Designing a nanobody against an HPt domain-containing protein

The target is an HPt domain-containing protein from Eubacteriales.

Target sequence: MEFMEELKRLGVNVQEGVDRVVGDEALYQMMLGMFVDIVSSNPVQTEDFDGEVHEELTERVHTLKGAAGNLSILPLFTRYTEILAMLRDGRIVEAKSAFVEAEPIQRNIVDCIRRYQNA

Starting nanobody, numbered sequentially along the chain: QVQLQESGGGLVQPGGSLRLSCAASGFIFDDDWMNWVRQAPEKGLEWVSAIYPLAGYIYYKDSVKGRFTVSRDNAKNTLYLQMNSLKPEDAAQYYCAKSEPGPHGGKTYRGQGTQVTVSS

Predicted starting complex, target first:
Amino acid sequence: MEFMEELKRLGVNVQEGVDRVVGDEALYQMMLGMFVDIVSSNPVQTEDFDGEVHEELTERVHTLKGAAGNLSILPLFTRYTEILAMLRDGRIVEAKSAFVEAEPIQRNIVDCIRRYQNA
Amino acid sequence: QVQLQESGGGLVQPGGSLRLSCAASGFIFDDDWMNWVRQAPEKGLEWVSAIYPLAGYIYYKDSVKGRFTVSRDNAKNTLYLQMNSLKPEDAAQYYCAKSEPGPHGGKTYRGQGTQVTVSS
Repeated sequence: MEFMEELKRLGVNVQEGVDRVVGDEALYQMMLGMFVDIVSSNPVQTEDFDGEVHEELTERVHTLKGAAGNLSILPLFTRYTEILAMLRDGRIVEAKSAFVEAEPIQRNIVDCIRRYQNA
Repeated sequence: QVQLQESGGGLVQPGGSLRLSCAASGFIFDDDWMNWVRQAPEKGLEWVSAIYPLAGYIYYKDSVKGRFTVSRDNAKNTLYLQMNSLKPEDAAQYYCAKSEPGPHGGKTYRGQGTQVTVSS
């Protein structure tokens, strides 16, 4: 399955991402590697929601939202936006549940990009 | 409302330098991915450079690499493009740009642009 088609199936707005670089698909694909680096540098796990202090968690989710939005990774941008709002409202249990739903989506997209980088 | 305003263009000789500025308002500049694009007469848009606020995420089109430097000053909400060793093929209207993702396509914002002219 071709890389760009798999990204579209996962809900990435590939056309918008490529439009940002004025049609340079190869450049957009290279910039998707930035998302993998940002996820690795800003780890979020379900156990992070169980603590009493959530400032670092909130900042990491904010960073992930920004990265997803700037790379046109729409499904993650949408979900991180919701999670961030819940965290800022103090609705930690709801935020944890939303992250549990987002985690496999994040994993599938990250794995897709990594497979391309290793091919 | 997102507003972008470019400035700093002008007339220079080949080999000269210019510094472009892009004043930004109406969004959280500190977390936003910003681009420089250009359009020469009778040509389509050409992407030039991008900068993402996290350290180390700066990109250039090959034809300007080593000559152009993009930077940002988050305290002033301003994006910069330092253009050195200018060539006639760099002459264009230069725009700063940002995009927002959306379920039916995103929205791209550009300013009015600033003209760069390179001639002997």

Nothing here is measured in a lab: every structure and every outcome is a computed prediction.

1. Trp33→Leu + Pro103→Ile + Gly106→Ser in the nanobody appears inconsequential for predicted binding. In CDR1, the smaller Leu33 gives up target Met34 but still touches target Met31 and Asn70 and keeps its backbone hydrogen bond to the latter. In CDR3, Ile103 finds no steady partner, and Ser106 trades a backbone hydrogen bond to target Glu16 for packing. The starting design remains the baseline, the design on which new replacements are made.

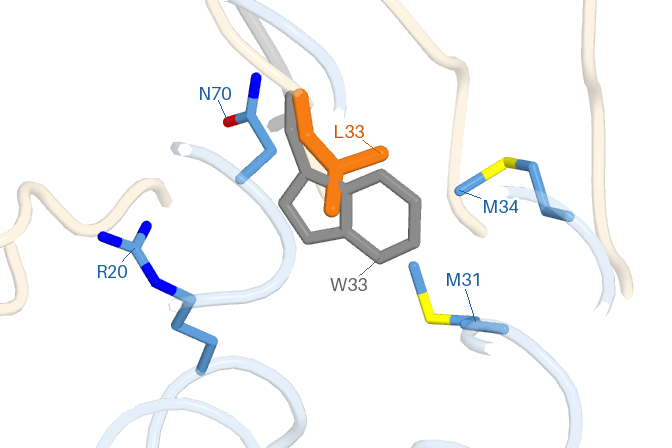
Trp33→Leu, with the old side chain in gray, the new one in orange, and target Arg20, Met31, Met34 and Asn70 in blue. Here and below, any dashes link polar atoms that lie close in one sampled model; only those that persist from model to model count as bonds in the text.

2. I'd call Tyr52→Phe + Gly106→Ser neutral for predicted binding to the target. In CDR2, Tyr52 rests on target Gly66, while Phe52 also reaches Thr63 and Ala67. Ser106 keeps the backbone bond to target Glu16 and adds packing. The extra contacts bring no clear gain, and the baseline stays.

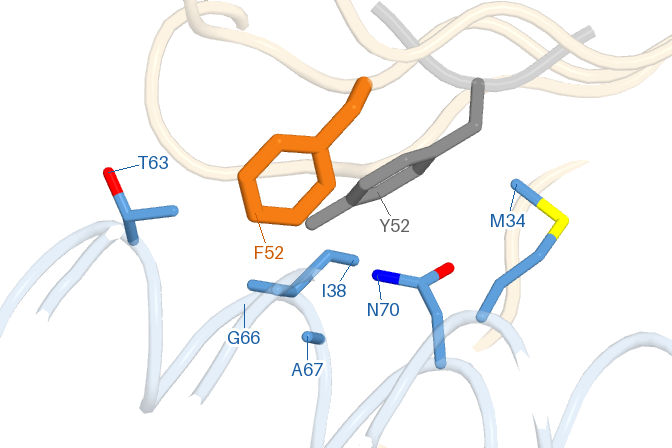
Tyr52→Phe near target Thr63, Gly66 and Ala67.

3. The modelled interaction between the target and the Asn35→Leu + Tyr57→Arg variant benefits. In CDR1, Asn35 has no steady contact, whereas Leu35 meets target Val21. In CDR2, Arg57 keeps the tyrosine's contact with target Met34 and exchanges Ile38 for a salt bridge to Asp37. The pose shifts, and binder Pro101 leaves target Gly69 and Phe77. Either the hydrophobic match or the charge pair could explain the gain. Both replacements enter the baseline.

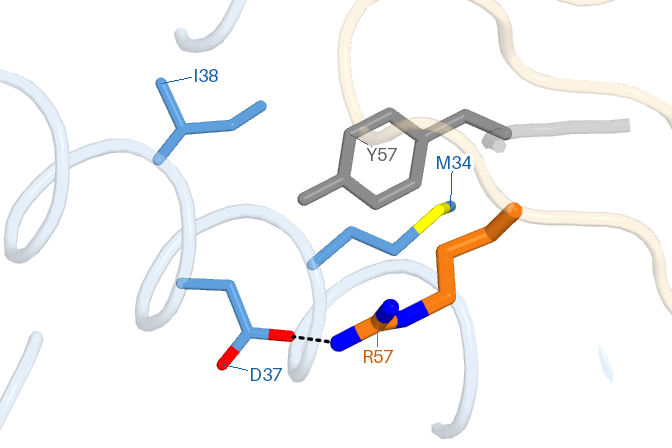
Tyr57→Arg beside target Met34, Asp37 and Ile38.

4. Tyr52→Val + His104→Tyr + Gly106→Arg appears detrimental to predicted binding. Tyr52 now lies against target Met34, Ile38 and Asn70, hydrogen bonding to the last, and the short valine holds none of these. The nanobody adopts a different pose, with Tyr104 of CDR3 on target Glu16 and Gly17, and Arg106 on target Asn70, Leu71 and Ser72. These additions may fail to repay the lost ring. The baseline is kept.

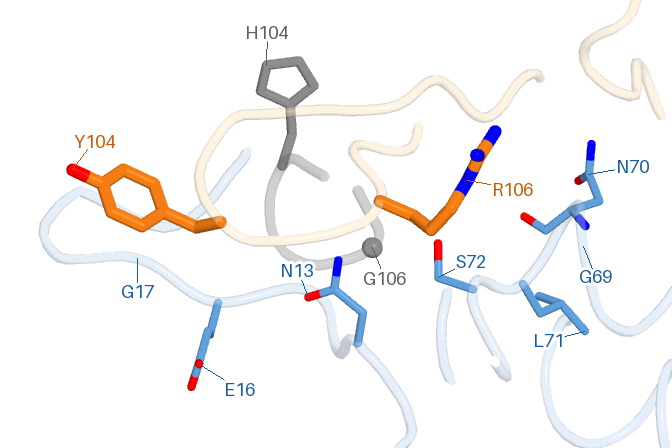
Gly106→Arg + His104→Tyr near target Glu16, Gly17, Asn70 and Ser72, with the old binder laid onto the new pose.

5. I'd call Asp31→Ser + Tyr52→Phe + Pro103→Leu neutral for computed binding. Position 31 in CDR1 only grazes target Asn70 with either residue. Phe52 loses the hydrogen bond to Asn70 but sits against target Ile38 and Ala67, while Leu103 gives up the proline's contact with target Phe77. A phenyl ring at 52 seems sufficient in this setting. Nothing is carried forward.

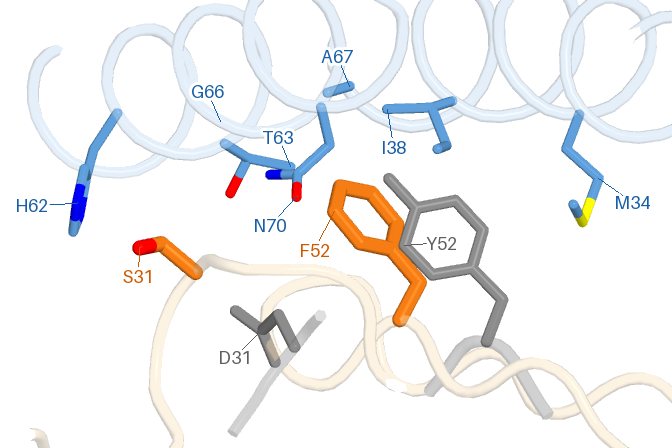
Tyr52→Phe + Asp31→Ser with target Ile38, His62, Ala67 and Asn70.

6. The predicted interaction with the target benefits from Trp33→Leu + Gly105→Ala. Leu33 drops target Arg20 and Val21, keeps Met31 and Asn70, and gains a backbone hydrogen bond to Asn70. In CDR3, Ala105 loses the glycine's backbone bond to target Glu16. Elsewhere, binder Tyr59 picks up target Leu27 and Met31, and binder Lys61 forms a salt bridge with target Asp24. Leu33 also features in the neutral first variant, so the surrounding sequence or Ala105 may make the difference. This becomes the baseline.

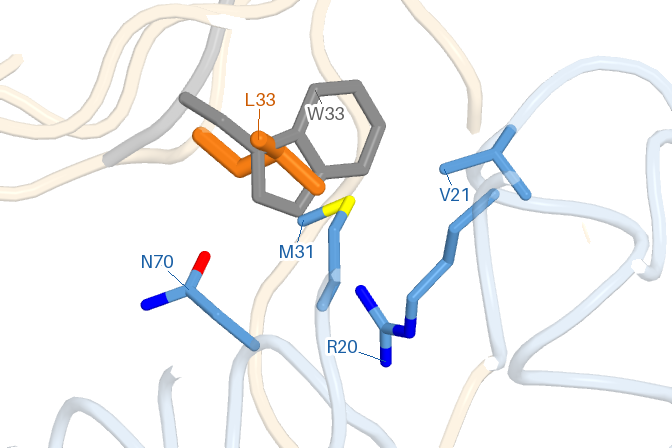
Trp33→Leu among target Arg20, Val21, Met31 and Asn70.

7. Leu35→Ile + Pro103→Val + Ala105→Gly appears harmful to modelled binding. Ile35 touches target Val22 as well as Val21, and Gly105 regains its bond to target Glu16. However, Val103 only brushes target Leu74 and Phe77, where the proline sits firmly, and binder Gly102 loses its backbone hydrogen bonds to target Arg20 and Gly69. Removing a proline and adding a glycine may loosen CDR3. The baseline stands.

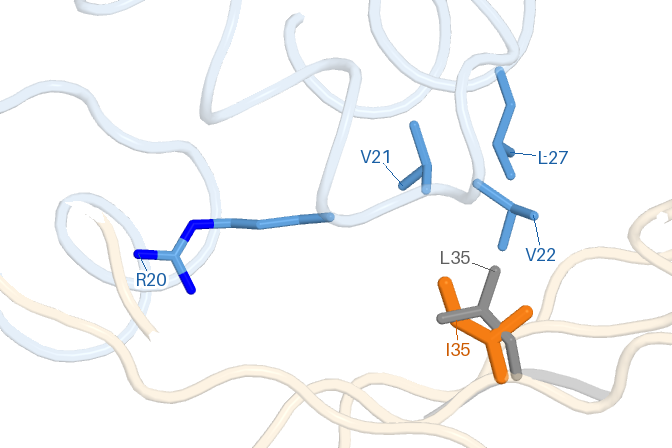
Leu35→Ile beside target Arg20, Val21, Val22 and Leu27.

8. I'd call Ala55→Trp + Pro101→Asp + Gly102→Leu a predicted loser for binding the target. In CDR2, Trp55 adds target Ala67 to the alanine's contacts with Met34 and Ile38. In CDR3, Asp101 loses the proline's packing against target Gly69. Leu102 reaches target Phe77 but forfeits the backbone bond to Gly69. Losing that hold may outweigh the added hydrophobic contact, though the three effects cannot be separated. The variant is dropped.

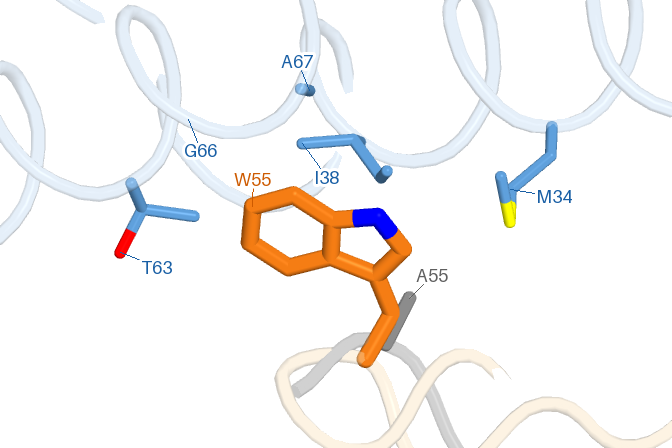
Ala55→Trp near target Met34, Ile38 and Ala67.

9. The computed interaction between the target and the Gly102→Arg + Ala105→Gly variant suffers. Arg102 keeps the backbone bond to target Arg20 and meets Phe77, but loses the bond to Gly69. Gly105 only skims target Glu16, and binder Ser99 loses a hydrogen bond to target Arg20. Both returns to Gly105 accompany a decline, which suggests that alanine helps indirectly, perhaps by restraining the loop. The baseline is unchanged.

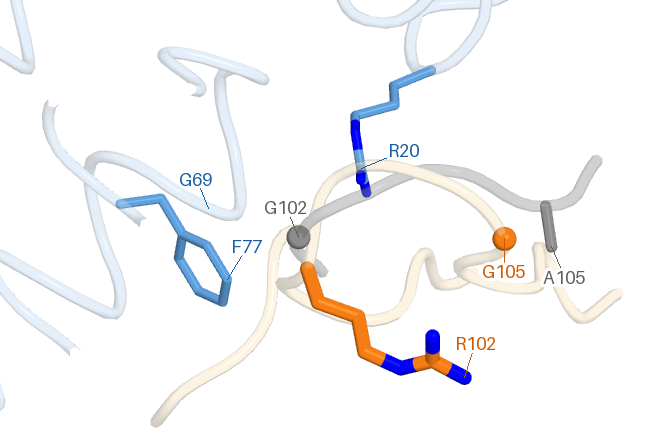
Gly102→Arg + Ala105→Gly with target Arg20, Gly69 and Phe77.

10. Leu35→Ile + Pro53→Leu + Gly102→Arg appears strongly beneficial to predicted binding. Ile35 adds target Leu27 to its Val21 contact. Position 53 in CDR2 has no steady contact before or after, and Arg102 loses both of the glycine's backbone bonds, merely brushing target Arg20 and Phe77. Further gains arise in CDR1, where binder Asp30 hydrogen bonds to target His62, and binder Asp31 forms a salt bridge with target Lys65 and rests on Gly66. Ile35 and Arg102 each occur in an earlier losing variant, though alongside Gly105. Replacing Pro53 may let the loops settle differently, but no variant isolates it. All three enter the baseline.

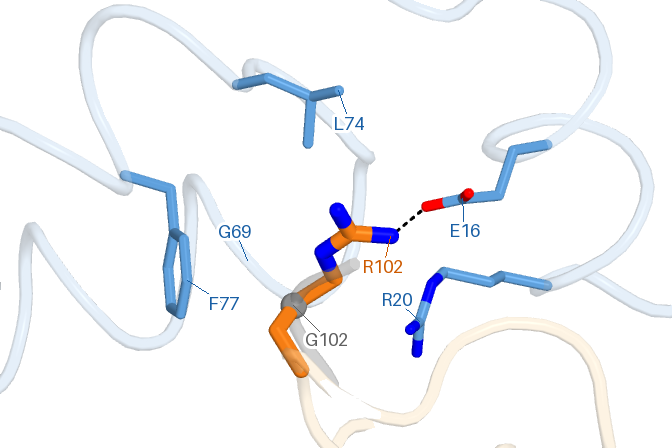
Gly102→Arg near target Arg20, Gly69 and Phe77.

11. I'd call Tyr52→Gly + Ser99→Tyr a heavy loser for predicted binding. In this baseline, Tyr52 nestles among target Met34, Ile38, Gly66 and Ala67 and hydrogen bonds to the backbone of Thr63 and Ala67. Glycine loses all of this, and the pose changes. In CDR3, Tyr99 engages target Arg20, as the serine does, and adds Met31. The missing ring at 52 is the likelier cause, and the baseline holds.

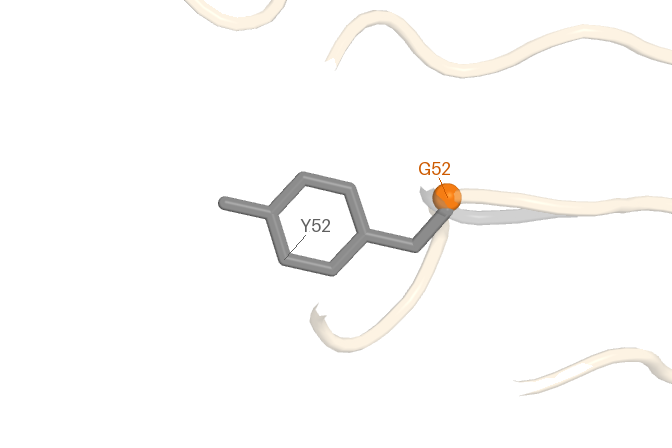
Tyr52→Gly, with the old binder laid onto the new pose and no target residue close enough to draw.

12. The modelled interaction with the target suffers under Asp31→Ser + Ser99→Gln. Ser31 keeps the backbone bond to target Asn70 but loses the Lys65 salt bridge and the Gly66 contact. Binder Leu33 also loses its backbone bond to Asn70. Since Gln99 reproduces the serine's contacts with target Arg20, the lost negative charge is the more plausible explanation. The same Asp31→Ser replacement is tolerated in variant 5, where there is no salt bridge to break. The baseline stays.

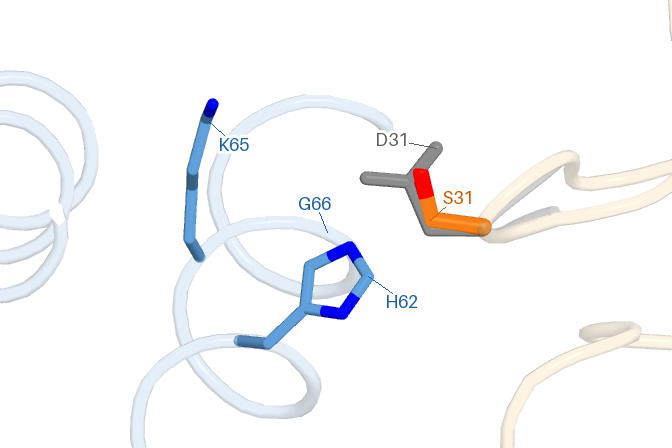
Asp31→Ser beside target His62, Lys65 and Gly66.

13. Tyr52→Trp + Leu54→Asn appears severely detrimental to computed binding. Trp52 extends the tyrosine's packing to target Asn70 and Leu71, but lacks its hydrogen bonds to the target backbone. Nearby in CDR2, polar Asn54 hardly reaches target His62 and Thr63, which the leucine covers. Binder Ile35 and Arg57 also lose contacts, so the bulkier ring may disturb the wider fit. Neither replacement is kept.

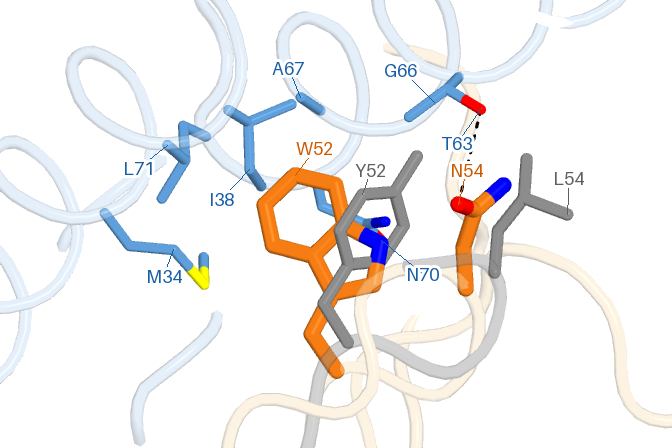
Tyr52→Trp + Leu54→Asn among target Met34, Ile38, Thr63, Ala67 and Asn70.

14. I'd call Tyr52→His + Arg102→Val a predicted loser by a wide margin. Of the tyrosine's target partners, His52 retains only Ile38, and it hydrogen bonds to Asn70 instead. Val102 settles against target Gly69, Leu74 and Phe77, making more contact than the arginine. That patch apparently cannot compensate for a smaller, more polar ring at 52. The baseline remains.

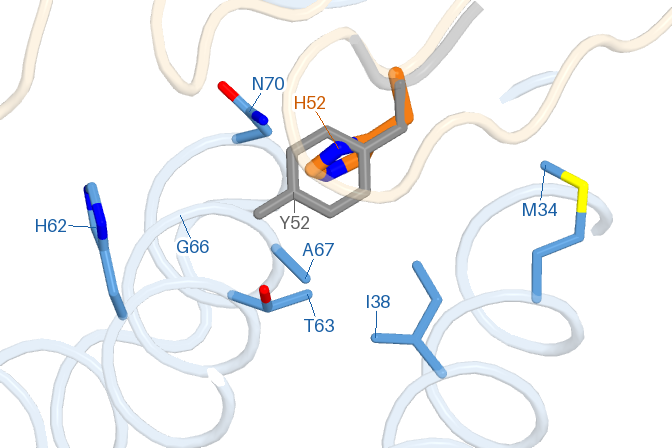
Tyr52→His near target Met34, Ile38, Ala67 and Asn70.

15. The predicted interaction between the target and the Ile35→Asp + Tyr52→Thr variant suffers greatly. The nanobody cannot be placed reliably, so there are no new contacts to interpret. Putting a charge where Ile35 meets target Val21 and Leu27 is probably costly, as is removing the ring at 52. The baseline is retained.

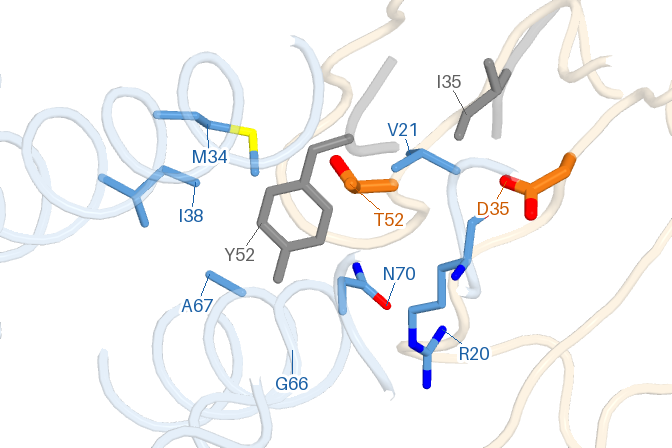
Tyr52→Thr + Ile35→Asp with target Val21, Met34, Ile38 and Ala67.

16. Arg57→Gly + Tyr59→Phe + Pro101→Ile appears highly damaging to modelled binding. Arg57 lies along target Met34 and Ile38 and hydrogen bonds to Ser41, whereas glycine scarcely reaches Met34. Phe59 in CDR2 keeps target Met30, Met31 and Met34 and adds Leu27, while Ile101 gains target Gly69, Asn70 and Phe77. Meanwhile, binder Asp30 and Asp31 release target His62, Lys65 and Gly66. The losses at 57 and in CDR1 plausibly outweigh the new packing, and the variant is set aside.

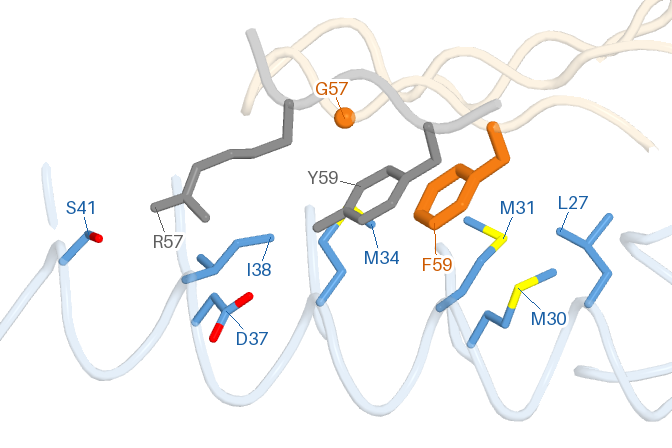
Tyr59→Phe + Arg57→Gly along target Leu27, Met30, Met31, Met34, Ile38 and Ser41.

17. I'd call Leu33→Tyr + Glu100→Trp a major loser for predicted binding. Tyr33 keeps target Met31 and Asn70 and adds Arg20 and Val21, but its hydrogen bond now goes to the Arg20 backbone rather than to Asn70. In CDR3, Trp100 preserves the glutamate's backbone bond to target Arg20. The binder's aspartates again lose target His62, Lys65 and Gly66, perhaps because added bulk displaces CDR1. The baseline stands.

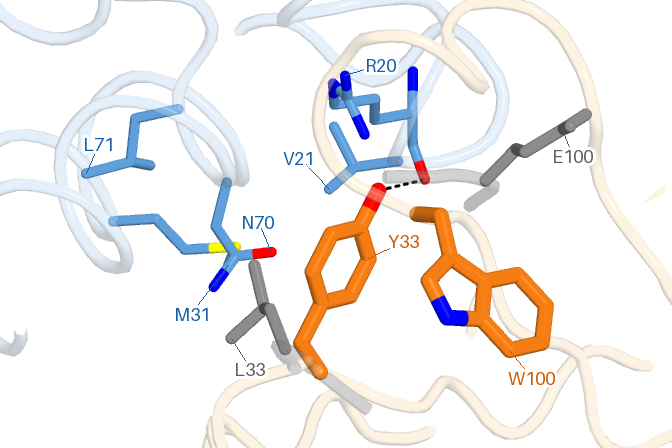
Leu33→Tyr + Glu100→Trp beside target Arg20, Val21, Met31 and Asn70.

18. The computed interaction between the target and the Leu33→Ile + Leu54→Tyr variant suffers badly. Ile33 still touches target Met31 and Asn70 but lacks the backbone bond to Asn70. Tyr54 gains a hydrogen bond to target Thr63 while leaving His62. Once more, binder Asp30 and Asp31 lose target His62, Lys65 and Gly66. Either branching near the backbone at 33 or the larger side chain at 54 could be responsible. The baseline is kept.

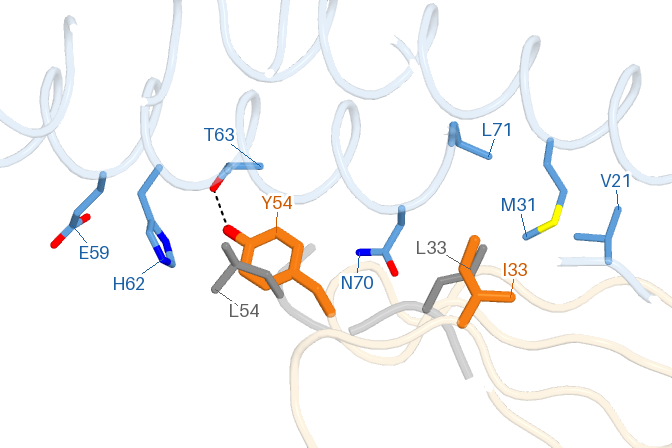
Leu33→Ile + Leu54→Tyr with target Met31, His62, Thr63 and Asn70.

The best design overall is variant 10, which has a confidently modelled interface and far better predicted binding than the start. It carries Trp33→Leu + Asn35→Ile + Pro53→Leu + Tyr57→Arg + Gly102→Arg + Gly105→Ala.

Final sequence: QVQLQESGGGLVQPGGSLRLSCAASGFIFDDDLMIWVRQAPEKGLEWVSAIYLLAGRIYYKDSVKGRFTVSRDNAKNTLYLQMNSLKPEDAAQYYCAKSEPRPHAGKTYRGQGTQVTVSS

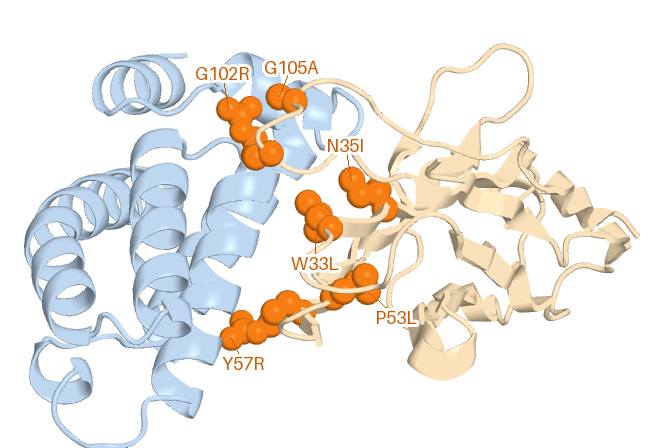
The whole final complex, with the target in pale blue, the binder in pale orange and side chains that differ from the start as orange spheres.

Against this target, the predictions favor a hydrophobic core bordered by specific polar contacts. In the core, binder Leu33 and Ile35 offer medium-sized aliphatic side chains to target Met31, Val21 and Leu27. Framework Val37 and Trp47 of the binder extend that surface, and binder Tyr59 covers target Met30, Met31 and Met34. Binder position 52 favors tyrosine, which both packs against the target's helices and bonds to their backbone. Phenylalanine is tolerated there in earlier baselines, but every variant with another replacement fares worse.

Around the core, the predictions favor binder aspartates at 30 and 31 facing target His62 and Lys65, leucine at 54 against target His62 and Thr63, and arginine at 57 reaching across target Met34 and Ile38 to Ser41. Binder Ser99 and Glu100 hold target Arg20. Binder Leu53, Arg102 and Ala105 belong to the favored combination, although direct contacts do not explain their value.

Because the replacements come in groups, individual assignments remain inferences. With that limit, the predictions argue against a charge at binder position 35, glycine at 57 or 105, and changes that pull CDR1 away from target His62, Lys65 and Asn70, even when they add packing elsewhere.